# Design review: a minibinder against RNA 2',3'-cyclic phosphodiesterase

The target is RNA 2',3'-cyclic phosphodiesterase from Betaproteobacteria.

Target sequence: MAAERRVFFALWPEEEIARQFDAVGRQARKTFGGRRMRRETLHLTLAFMGGIAPDRLAALCAIAGTVKLPIFDMAFDRLQCQRRKRIVWAFASMVPSGLLELADSLHTQLKSGGFRTEERPFAAHVTLLRNSRCATDAPDASLNIEWPVRDFVLAESALAPEGAHYHILERWSLGQT

Starting binder: MIDPELIRAALRAKGYRDIEIRYINVVRSASGNPDHLYVFAAVEHDGDLFFFYRRYNRATRRWEGWGYSPDDDDDH

Backbone model:
Amino acid sequence: MAAERRVFFALWPEEEIARQFDAVGRQARKTFGGRRMRRETLHLTLAFMGGIAPDRLAALCAIAGTVKLPIFDMAFDRLQCQRRKRIVWAFASMVPSGLLELADSLHTQLKSGGFRTEERPFAAHVTLLRNSRCATDAPDASLNIEWPVRDFVLAESALAPEGAHYHILERWSLGQT
Amino acid sequence: MIDPELIRAALRAKGYRDIEIRYINVVRSASGNPDHLYVFAAVEHDGDLFFFYRRYNRATRRWEGWGYSPDDDDDH
């Protein structure tokens, strides 16, 4: 049988927004150390699908295309070093209803379409650093990245020794009624 | 609004103890079923921040949709 394709739904920042996250990661690395995520890999995961048989990708994409939700704005204002995971994340302390509805709609519709829907966390974050060192009581640092979200993607990942490589397989615009 | 104890109880049912809720967002659906509350909470456990994120249905008084596990930091 053909090999499964490791896919997930995500928000993928345009170059200018990715540059802003990368700049925050560069500055944060001075405090926390570790390895910066490559700028082209920065993203916010909406739903991890795992291994999907190639002949099911069209059905997966058709379901995603039924999502009709407005655009929304994200404001990333917090930076957190995760001590156990050794990861530095950017996140939003105020999560817009549009993001929550998008994640919920994808989960619900994928489940109705017969795809495996695990109770995996939706975490509204962008990973900036891995293998970081967090102080025991390190406070959150602040940041200010505004991201007008106008679409979402299906991405495929391939693991390599130097980290994951990603390909955008499909993209859907928000705001269509 | 949502009673923070509903969030604590949901996390206790998954086996998490000694949690501290840092903040809660509750929003209604813009398209909207008036009984659906989208709940996002930033929760501290063992010194790390993670996110509780689920839909609460006020009519059934149940958490619906997908849930969260604090062990999952997999952005793949």
């Amino acid at each position: 049988m053909a090999a499964e394709r490791r896919v997930f739904f995500a928000l993928w920042p345009e170059e200018e927004i990715a540059r802003q996250f990368d700049a925050v990661g560069r500055q944060a690395r001075k405090t926390f150390g570790g390895r910066r995520m490559r700028r082209e890999t920065l993203h916010l995961t909406l739903a991890f699908m795992g291994g999907i048989a190639p002949d099911r990708l069209a059905a997966l994409c058709a379901i995603a295309g039924t999502v009709k939700l407005p655009i929304f704005d994200m404001a990333f204002d917090r930076l957190q070093c995760q001590r156990r995971k050794r990861i530095v994340w950017a996140f939003a302390s105020m999560v817009p209803s549009g993001l929550l509805e998008l994640a919920d709609s994808l989960h619900t519709q994928l489940k109705s379409g017969g795809f495996r829907t695990e109770e995996r966390p939706f975490a509204a974050h962008v990973t900036l650093l891995r293998n970081s060192r967090c102080a025991t009581d390190a406070p959150d640092a602040s940041l200010n990245i505004e991201w007008p979200v106008r679409d979402f993607v299906l991405a495929e990942s391939a693991l390599a020794p130097e980290g994951a490589h990603y390909h955008i397989l499909e993209r859907w615009s928000l705001g269509q009624t | 609004m949502i009673d923070p104890e509903l969030i604590r109880a949901a996390l206790r049912a998954k086996g998490y103890r000694d949690i501290e809720i840092r903040y809660i967002n509750v929003v209604r659906s813009a398209s909207g079923n008036p009984d659906h509350l989208y709940v996002f909470a930033a929760v501290e456990h063992d010194g790390d921040l993670f996110f509780f994120y689920r839909r609460y249905n006020r009519a059934t008084r149940r958490w619906e949709g997908w849930g969260y596990s604090p062990d999952d930091d997999d952005d793949h």

All structures and binding outcomes here are computed predictions, not laboratory measurements.

## 1. Asp46→Asn, Phe51→Ile, Tyr68→Phe

The binder's Phe51, on its third strand, rests against the target's Trp89, Phe91 and Ala123. In the binder's loops, Asp46 grazes target Arg83 and Tyr68 meets target Pro121.

Predicted binding is weaker, so the starting design remains the baseline. The mutant has no reliable placement from which to read contacts. Isoleucine may fit the aromatic patch less well than a flat ring, but the mutations cannot be separated.

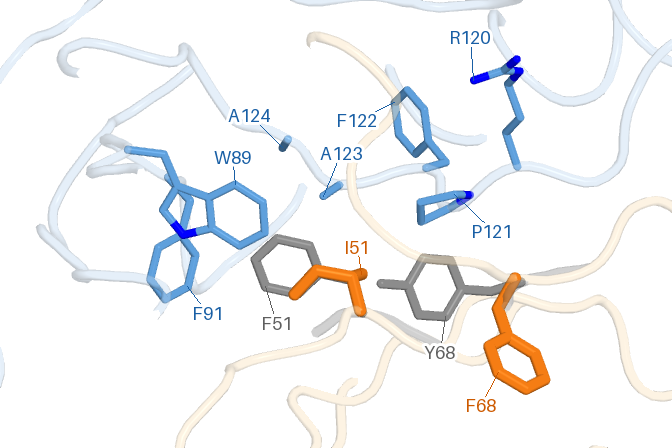
Phe51→Ile and Tyr68→Phe near target Trp89, Phe91 and Pro121, with old side chains gray, new ones orange and target residues blue. Dashes in these pictures mark polar contacts in a single prediction; the discussion ignores those that don't recur across predictions.

## 2. Ser69→Met, Asp72→Gln, Asp75→Thr

In the binder's tail, Ser69 brushes the target's Pro121 and Asp72 leans on it. Asp75 hydrogen-bonds to target Thr127 and forms a salt bridge with Arg130.

Predicted affinity is about the same, and the baseline stays. Met69 reaches target Arg120, Gln72 has no lasting partner, and Thr75 keeps only faint contacts. The salt bridge seems dispensable, unless the methionine compensates.

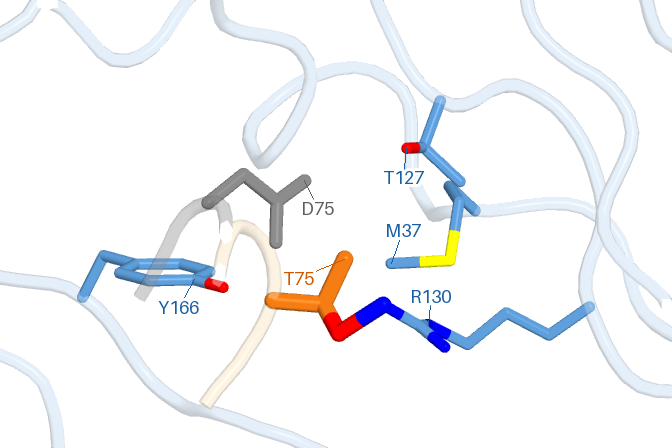
Asp75→Thr near target Thr127, Arg130 and Tyr166, with the old binder overlaid on the new pose.

## 3. Asp48→Ser, His76→Ser

Binder Asp48, on the third strand, lies against the target's Gln82, hydrogen-bonds to the backbone of Arg83 and Arg84, and pairs with Arg84's charge. The binder's terminal His76 touches target Phe8, Phe48 and Tyr166.

The mutant is predicted to bind worse and is dropped. Its position on the target is uncertain. Serine offers neither a carboxylate nor a ring, and either loss could matter.

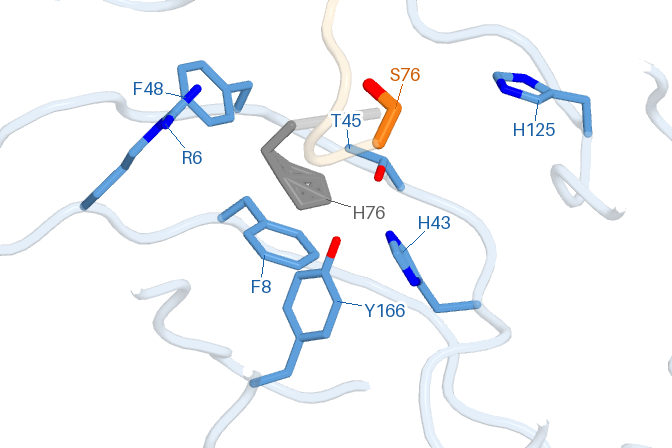
His76→Ser beside target Phe8, Phe48 and Tyr166.

## 4. Tyr38→His, Asp72→Tyr

Tyr38, on the binder's second strand, covers Leu100, Glu101 and Asp104 of a target helix. Binder Asp72 meets target Pro121.

Predicted binding is essentially unchanged, and neither mutation is kept. His38 holds the same partners, suggesting that a smaller polar ring can serve. Tyr72 contacts target His125 and makes a backbone hydrogen bond to Lys85, while binder Asp75 loses its salt bridge.

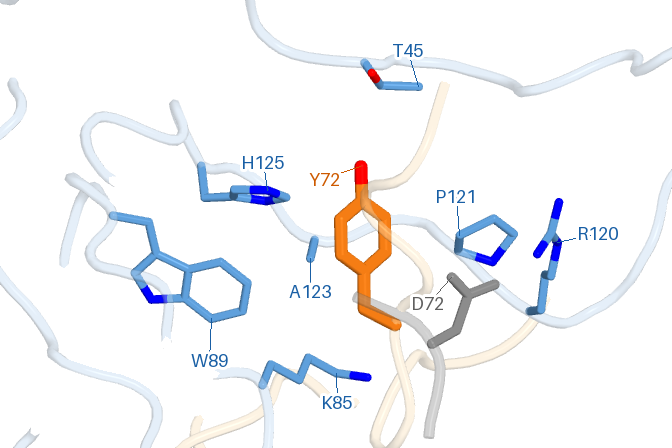
Asp72→Tyr among target Lys85, Pro121 and His125.

## 5. Arg28→Gln, Tyr68→Phe, Asp71→Gln

Arg28, on the binder's first strand, skims the target's Ser97. Binder Tyr68 touches target Pro121, and binder Asp71 has a salt bridge to target Arg84 and a backbone hydrogen bond to Lys85.

Predicted affinity holds roughly level, leaving the baseline in place. The new residues make only glancing contacts, so Asp71's bonds appear expendable. Tyr68→Phe is tolerated here, which shifts suspicion in mutant 1 toward the other mutations.

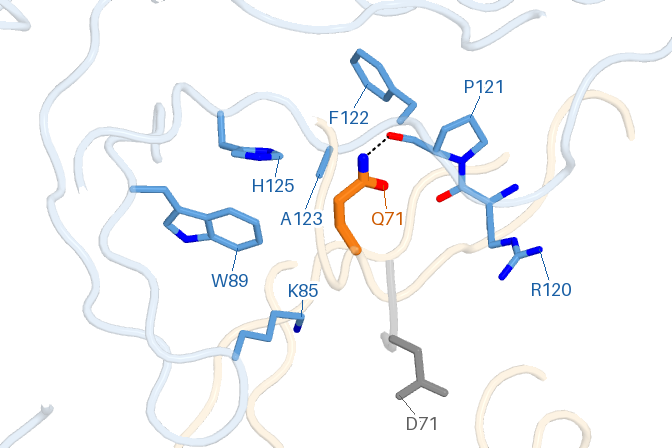
Asp71→Gln near target Lys85 and Phe122, with the old binder overlaid on the new pose.

## 6. Tyr23→Met, Asp48→Gly

The binder's Tyr23, on the first strand, sits against target Phe91 and Ser93. Binder Asp48 grips the target's Arg83–Arg84 loop.

Together these mutations are predicted to weaken binding, and both are discarded. No dependable complex emerges. Glycine removes the acidic side chain and may loosen the strand, though the missing tyrosine ring could also contribute.

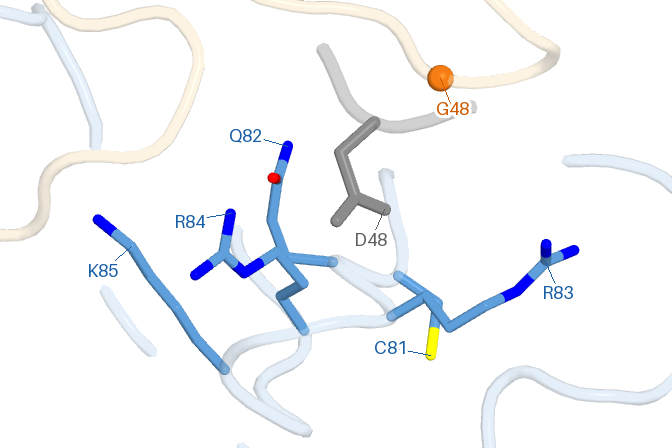
Asp48→Gly beside target Gln82, Arg83 and Arg84.

## 7. Val27→Phe, Leu49→Glu, Asp75→Phe

Val27, on the binder's first strand, touches target Ser97. Binder Leu49, on the third, lies against target Gln80 and Phe91, with a backbone hydrogen bond to Gln82. Binder Asp75 bonds to target Thr127 and Arg130.

Predicted affinity falls, and the baseline stands. The binding geometry is unresolved. A charge beside the target's Phe91 is a plausible cause, since burying glutamate costs it its hydration.

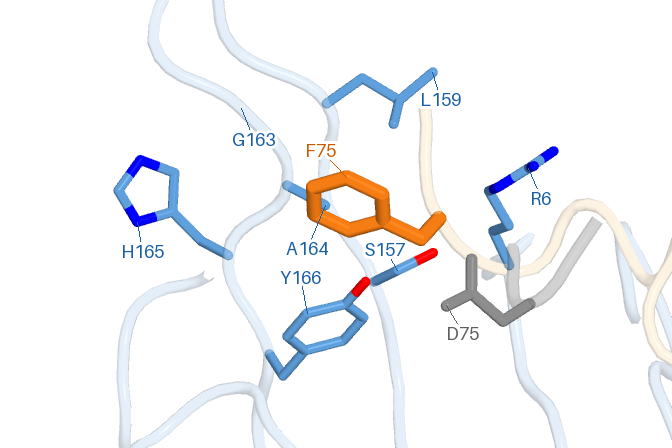
Asp75→Phe near target Arg6, Leu159 and Tyr166, with the mutant overlaid on the earlier design's pose.

## 8. Asn25→Phe, Asp72→Glu

Asn25, on the binder's first strand, touches the target's Met94 and hydrogen-bonds to the backbone of Val95. Binder Asp72 sits by target Pro121.

Predicted binding is weaker for this pair, which is set aside without a trustworthy pose. Position 72 has already accepted glutamine and tyrosine, so Asn25→Phe is the likelier cause: phenylalanine cannot replace the amide's hydrogen bond.

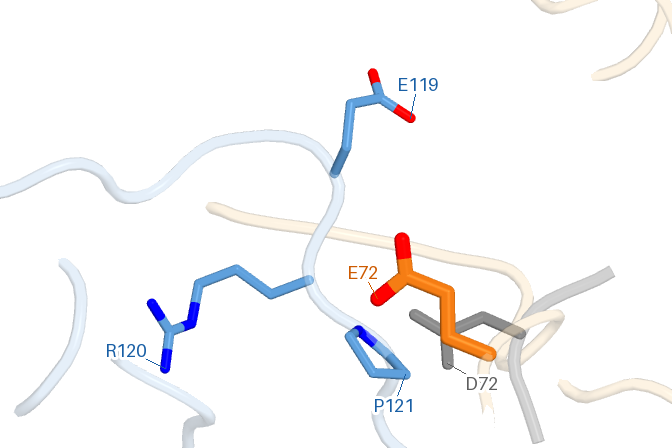
Asp72→Glu near target Glu119, Arg120 and Pro121.

## 9. Tyr23→Arg, Leu49→Ala

Binder Tyr23 and Leu49 both contact the target's Phe91, the former also reaching Ser93 and the latter Gln80.

The mutant is predicted to bind worse than the baseline and is not adopted. Its contacts cannot be assigned reliably. Both mutations probably reduce the nonpolar cover over target Phe91.

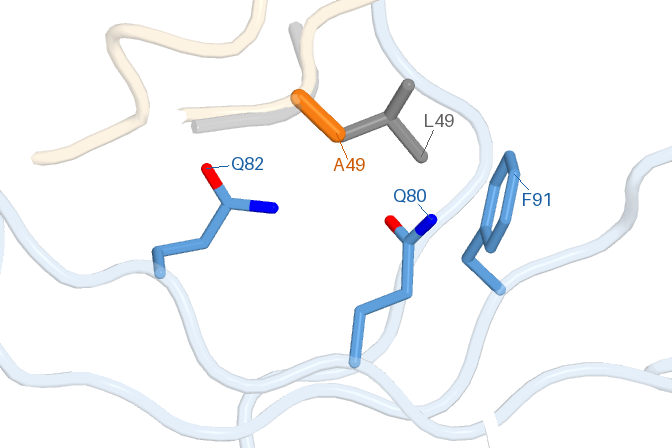
Leu49→Ala facing target Gln80, Gln82 and Phe91.

## 10. Leu49→Ala, Ser69→Leu

The binder's Leu49 lies across target Gln80 and Phe91, while its Ser69 makes only slight contact with target Pro121.

Predicted affinity is lower, so the baseline is retained. The docking is uncertain here too. Because position 69 tolerated methionine, the shortened side chain at 49 is the stronger suspect.

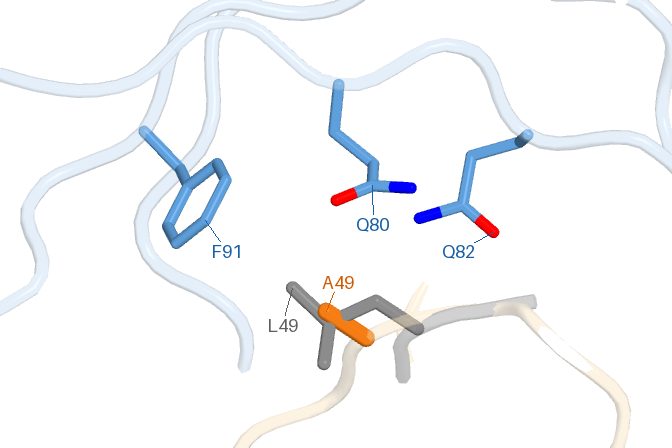
Leu49→Ala with target Gln80, Gln82 and Phe91.

## 11. Asp48→Tyr, Phe51→Tyr

Binder Asp48 engages the target's Arg83–Arg84 loop, and binder Phe51 nestles against target Trp89, Phe91 and Ala123.

These mutations are predicted to weaken binding, and neither carries forward. With no settled pose, the explanation is tentative: one replaces a compact charge with a bulky ring, and the other brings a hydroxyl into a largely nonpolar site.

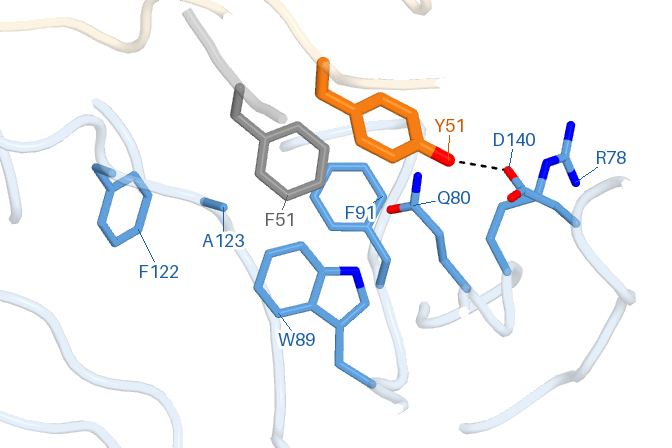
Phe51→Tyr near target Trp89, Phe91 and Ala123.

## 12. Asp48→Glu, Tyr53→Lys, Tyr68→Ile

The binder's Asp48 pairs with target Arg84. Its Tyr53, on the third strand, touches target Leu100 and Phe122, and its Tyr68 meets target Pro121.

Predicted affinity drops, and the baseline is unchanged. The model cannot place this mutant with confidence. Glutamate keeps the charge but may overreach the loop, while lysine puts a charge beside hydrophobic residues.

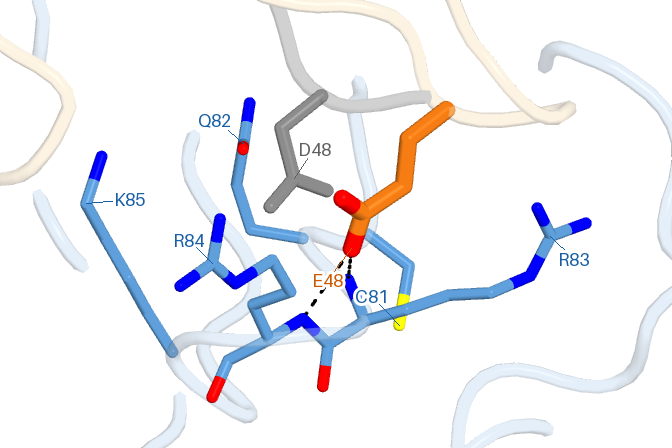
Asp48→Glu beside target Gln82, Arg83 and Arg84.

## 13. Val27→Phe, Phe40→Tyr, Tyr53→Ala

These binder positions span its three strands. Val27 touches target Ser97, Phe40 touches target Val95, and Tyr53 touches target Leu100 and Phe122.

Predicted binding is stronger, and this mutant becomes the baseline. Phe27 spreads over the target's Val95, Ser97 and Leu100. Tyr40 contacts target Val95, Leu100 and Phe122 and hydrogen-bonds to the backbone of Ala124. Ala53 still meets target Phe122.

Shrinking position 53 may make room for Tyr40, although no mutation is tested alone. Phe27's presence here suggests that it was not the main liability in mutant 7.

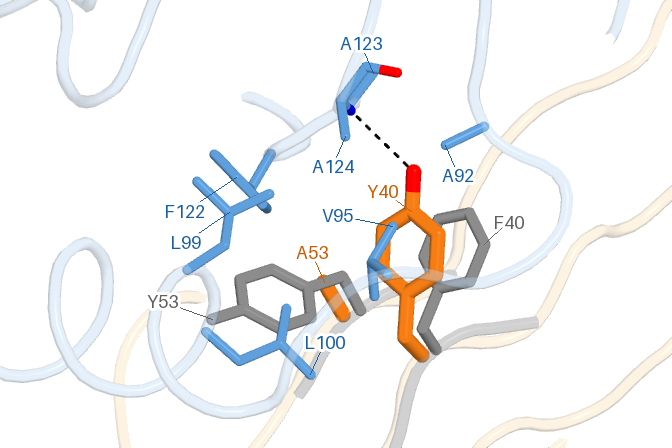
Phe40→Tyr and Tyr53→Ala among target Val95, Leu100, Phe122 and Ala124.

## 14. Ser29→Thr, Ala42→Val

In a binder loop, Ser29 hydrogen-bonds to target Glu101. Ala42, on the binder's second strand, has no consistent target contact.

Predicted affinity rises sharply, and both mutations join the baseline. Val42 reaches the target's Phe91, while Thr29 only brushes Glu101. Binder Tyr23 gains contact with target Phe91 and a hydrogen bond to Arg78, and binder Asn25 adds one to the backbone of target Ser93. Valine plausibly fills a gap and seats the sheet more closely, though threonine may contribute.

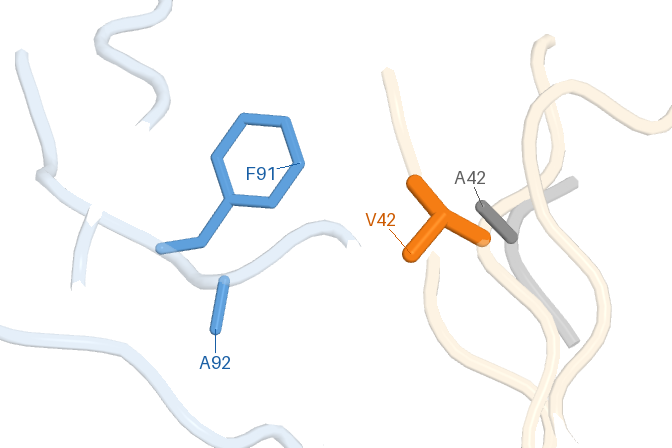
Ala42→Val next to target Phe91 and Ala92.

## 15. Phe27→Tyr, Tyr68→Ala, Asp71→Asn

Binder Phe27 covers target Val95, Ser97 and Leu100. In the tail, Tyr68 touches target Pro121 and Asp71 makes a backbone hydrogen bond to target Lys85.

The mutant is predicted to bind better and becomes the baseline. Tyr27 keeps the target's Ser97 and Leu100 and hydrogen-bonds to the backbone of Val95. Ala68 and Asn71 make only marginal contacts. The new bond may explain the gain, but the tail mutations could share in it.

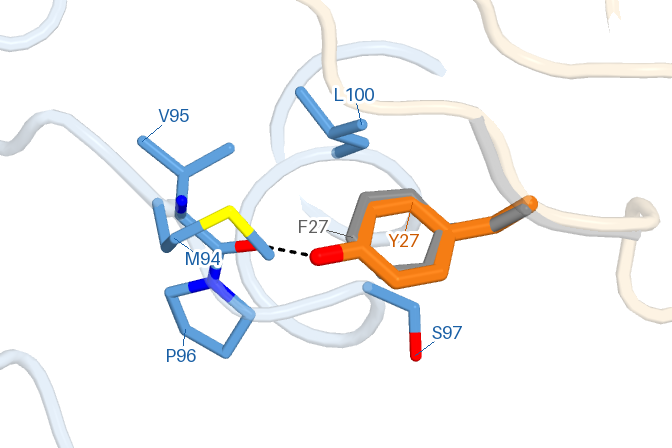
Phe27→Tyr beside target Val95, Ser97 and Leu100.

## The final design and what the predictions favor

Mutant 15 is the best design overall, with a confidently modelled interface and far stronger predicted binding than the start. It carries Val27→Tyr, Ser29→Thr, Phe40→Tyr, Ala42→Val, Tyr53→Ala, Tyr68→Ala and Asp71→Asn.

Final binder: MIDPELIRAALRAKGYRDIEIRYINVYRTASGNPDHLYVYAVVEHDGDLFFFARRYNRATRRWEGWGASPNDDDDH

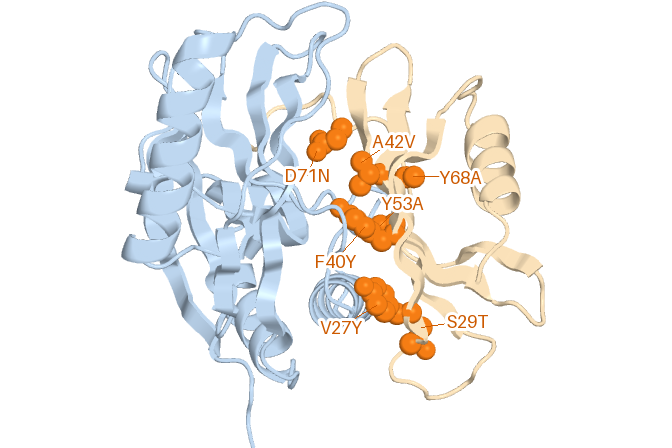
The final complex, with the target pale blue, the binder pale orange and side chains that differ from the start as orange spheres.

The predictions favor close hydrophobic cover of the target's Phe91 by binder Tyr23, Val42, Leu49 and Phe51. Around target Val95, Leu100 and Phe122, they favor tyrosines at binder positions 27 and 40, which combine ring contact with hydrogen bonds to the target backbone, alongside a small residue at 53.

At the polar margins, they favor binder Asn25 against the backbone of target Ser93 and Val95, and binder Asp48 at the Arg83–Arg84 loop. Every mutant replacing Asp48 has weaker predicted binding, though each carries other changes. Binder Arg22 and Arg55 keep salt bridges to target Asp140 and Asp104, but their importance is untested.

The binder's tail tolerates varied side chains at 68, 69, 71 and 72. The changes to avoid, as far as these combined mutations show, are charge or lost bulk beside the target's Phe91, a side chain at binder position 25 that cannot hydrogen-bond, and replacement of binder Asp48 or Phe51.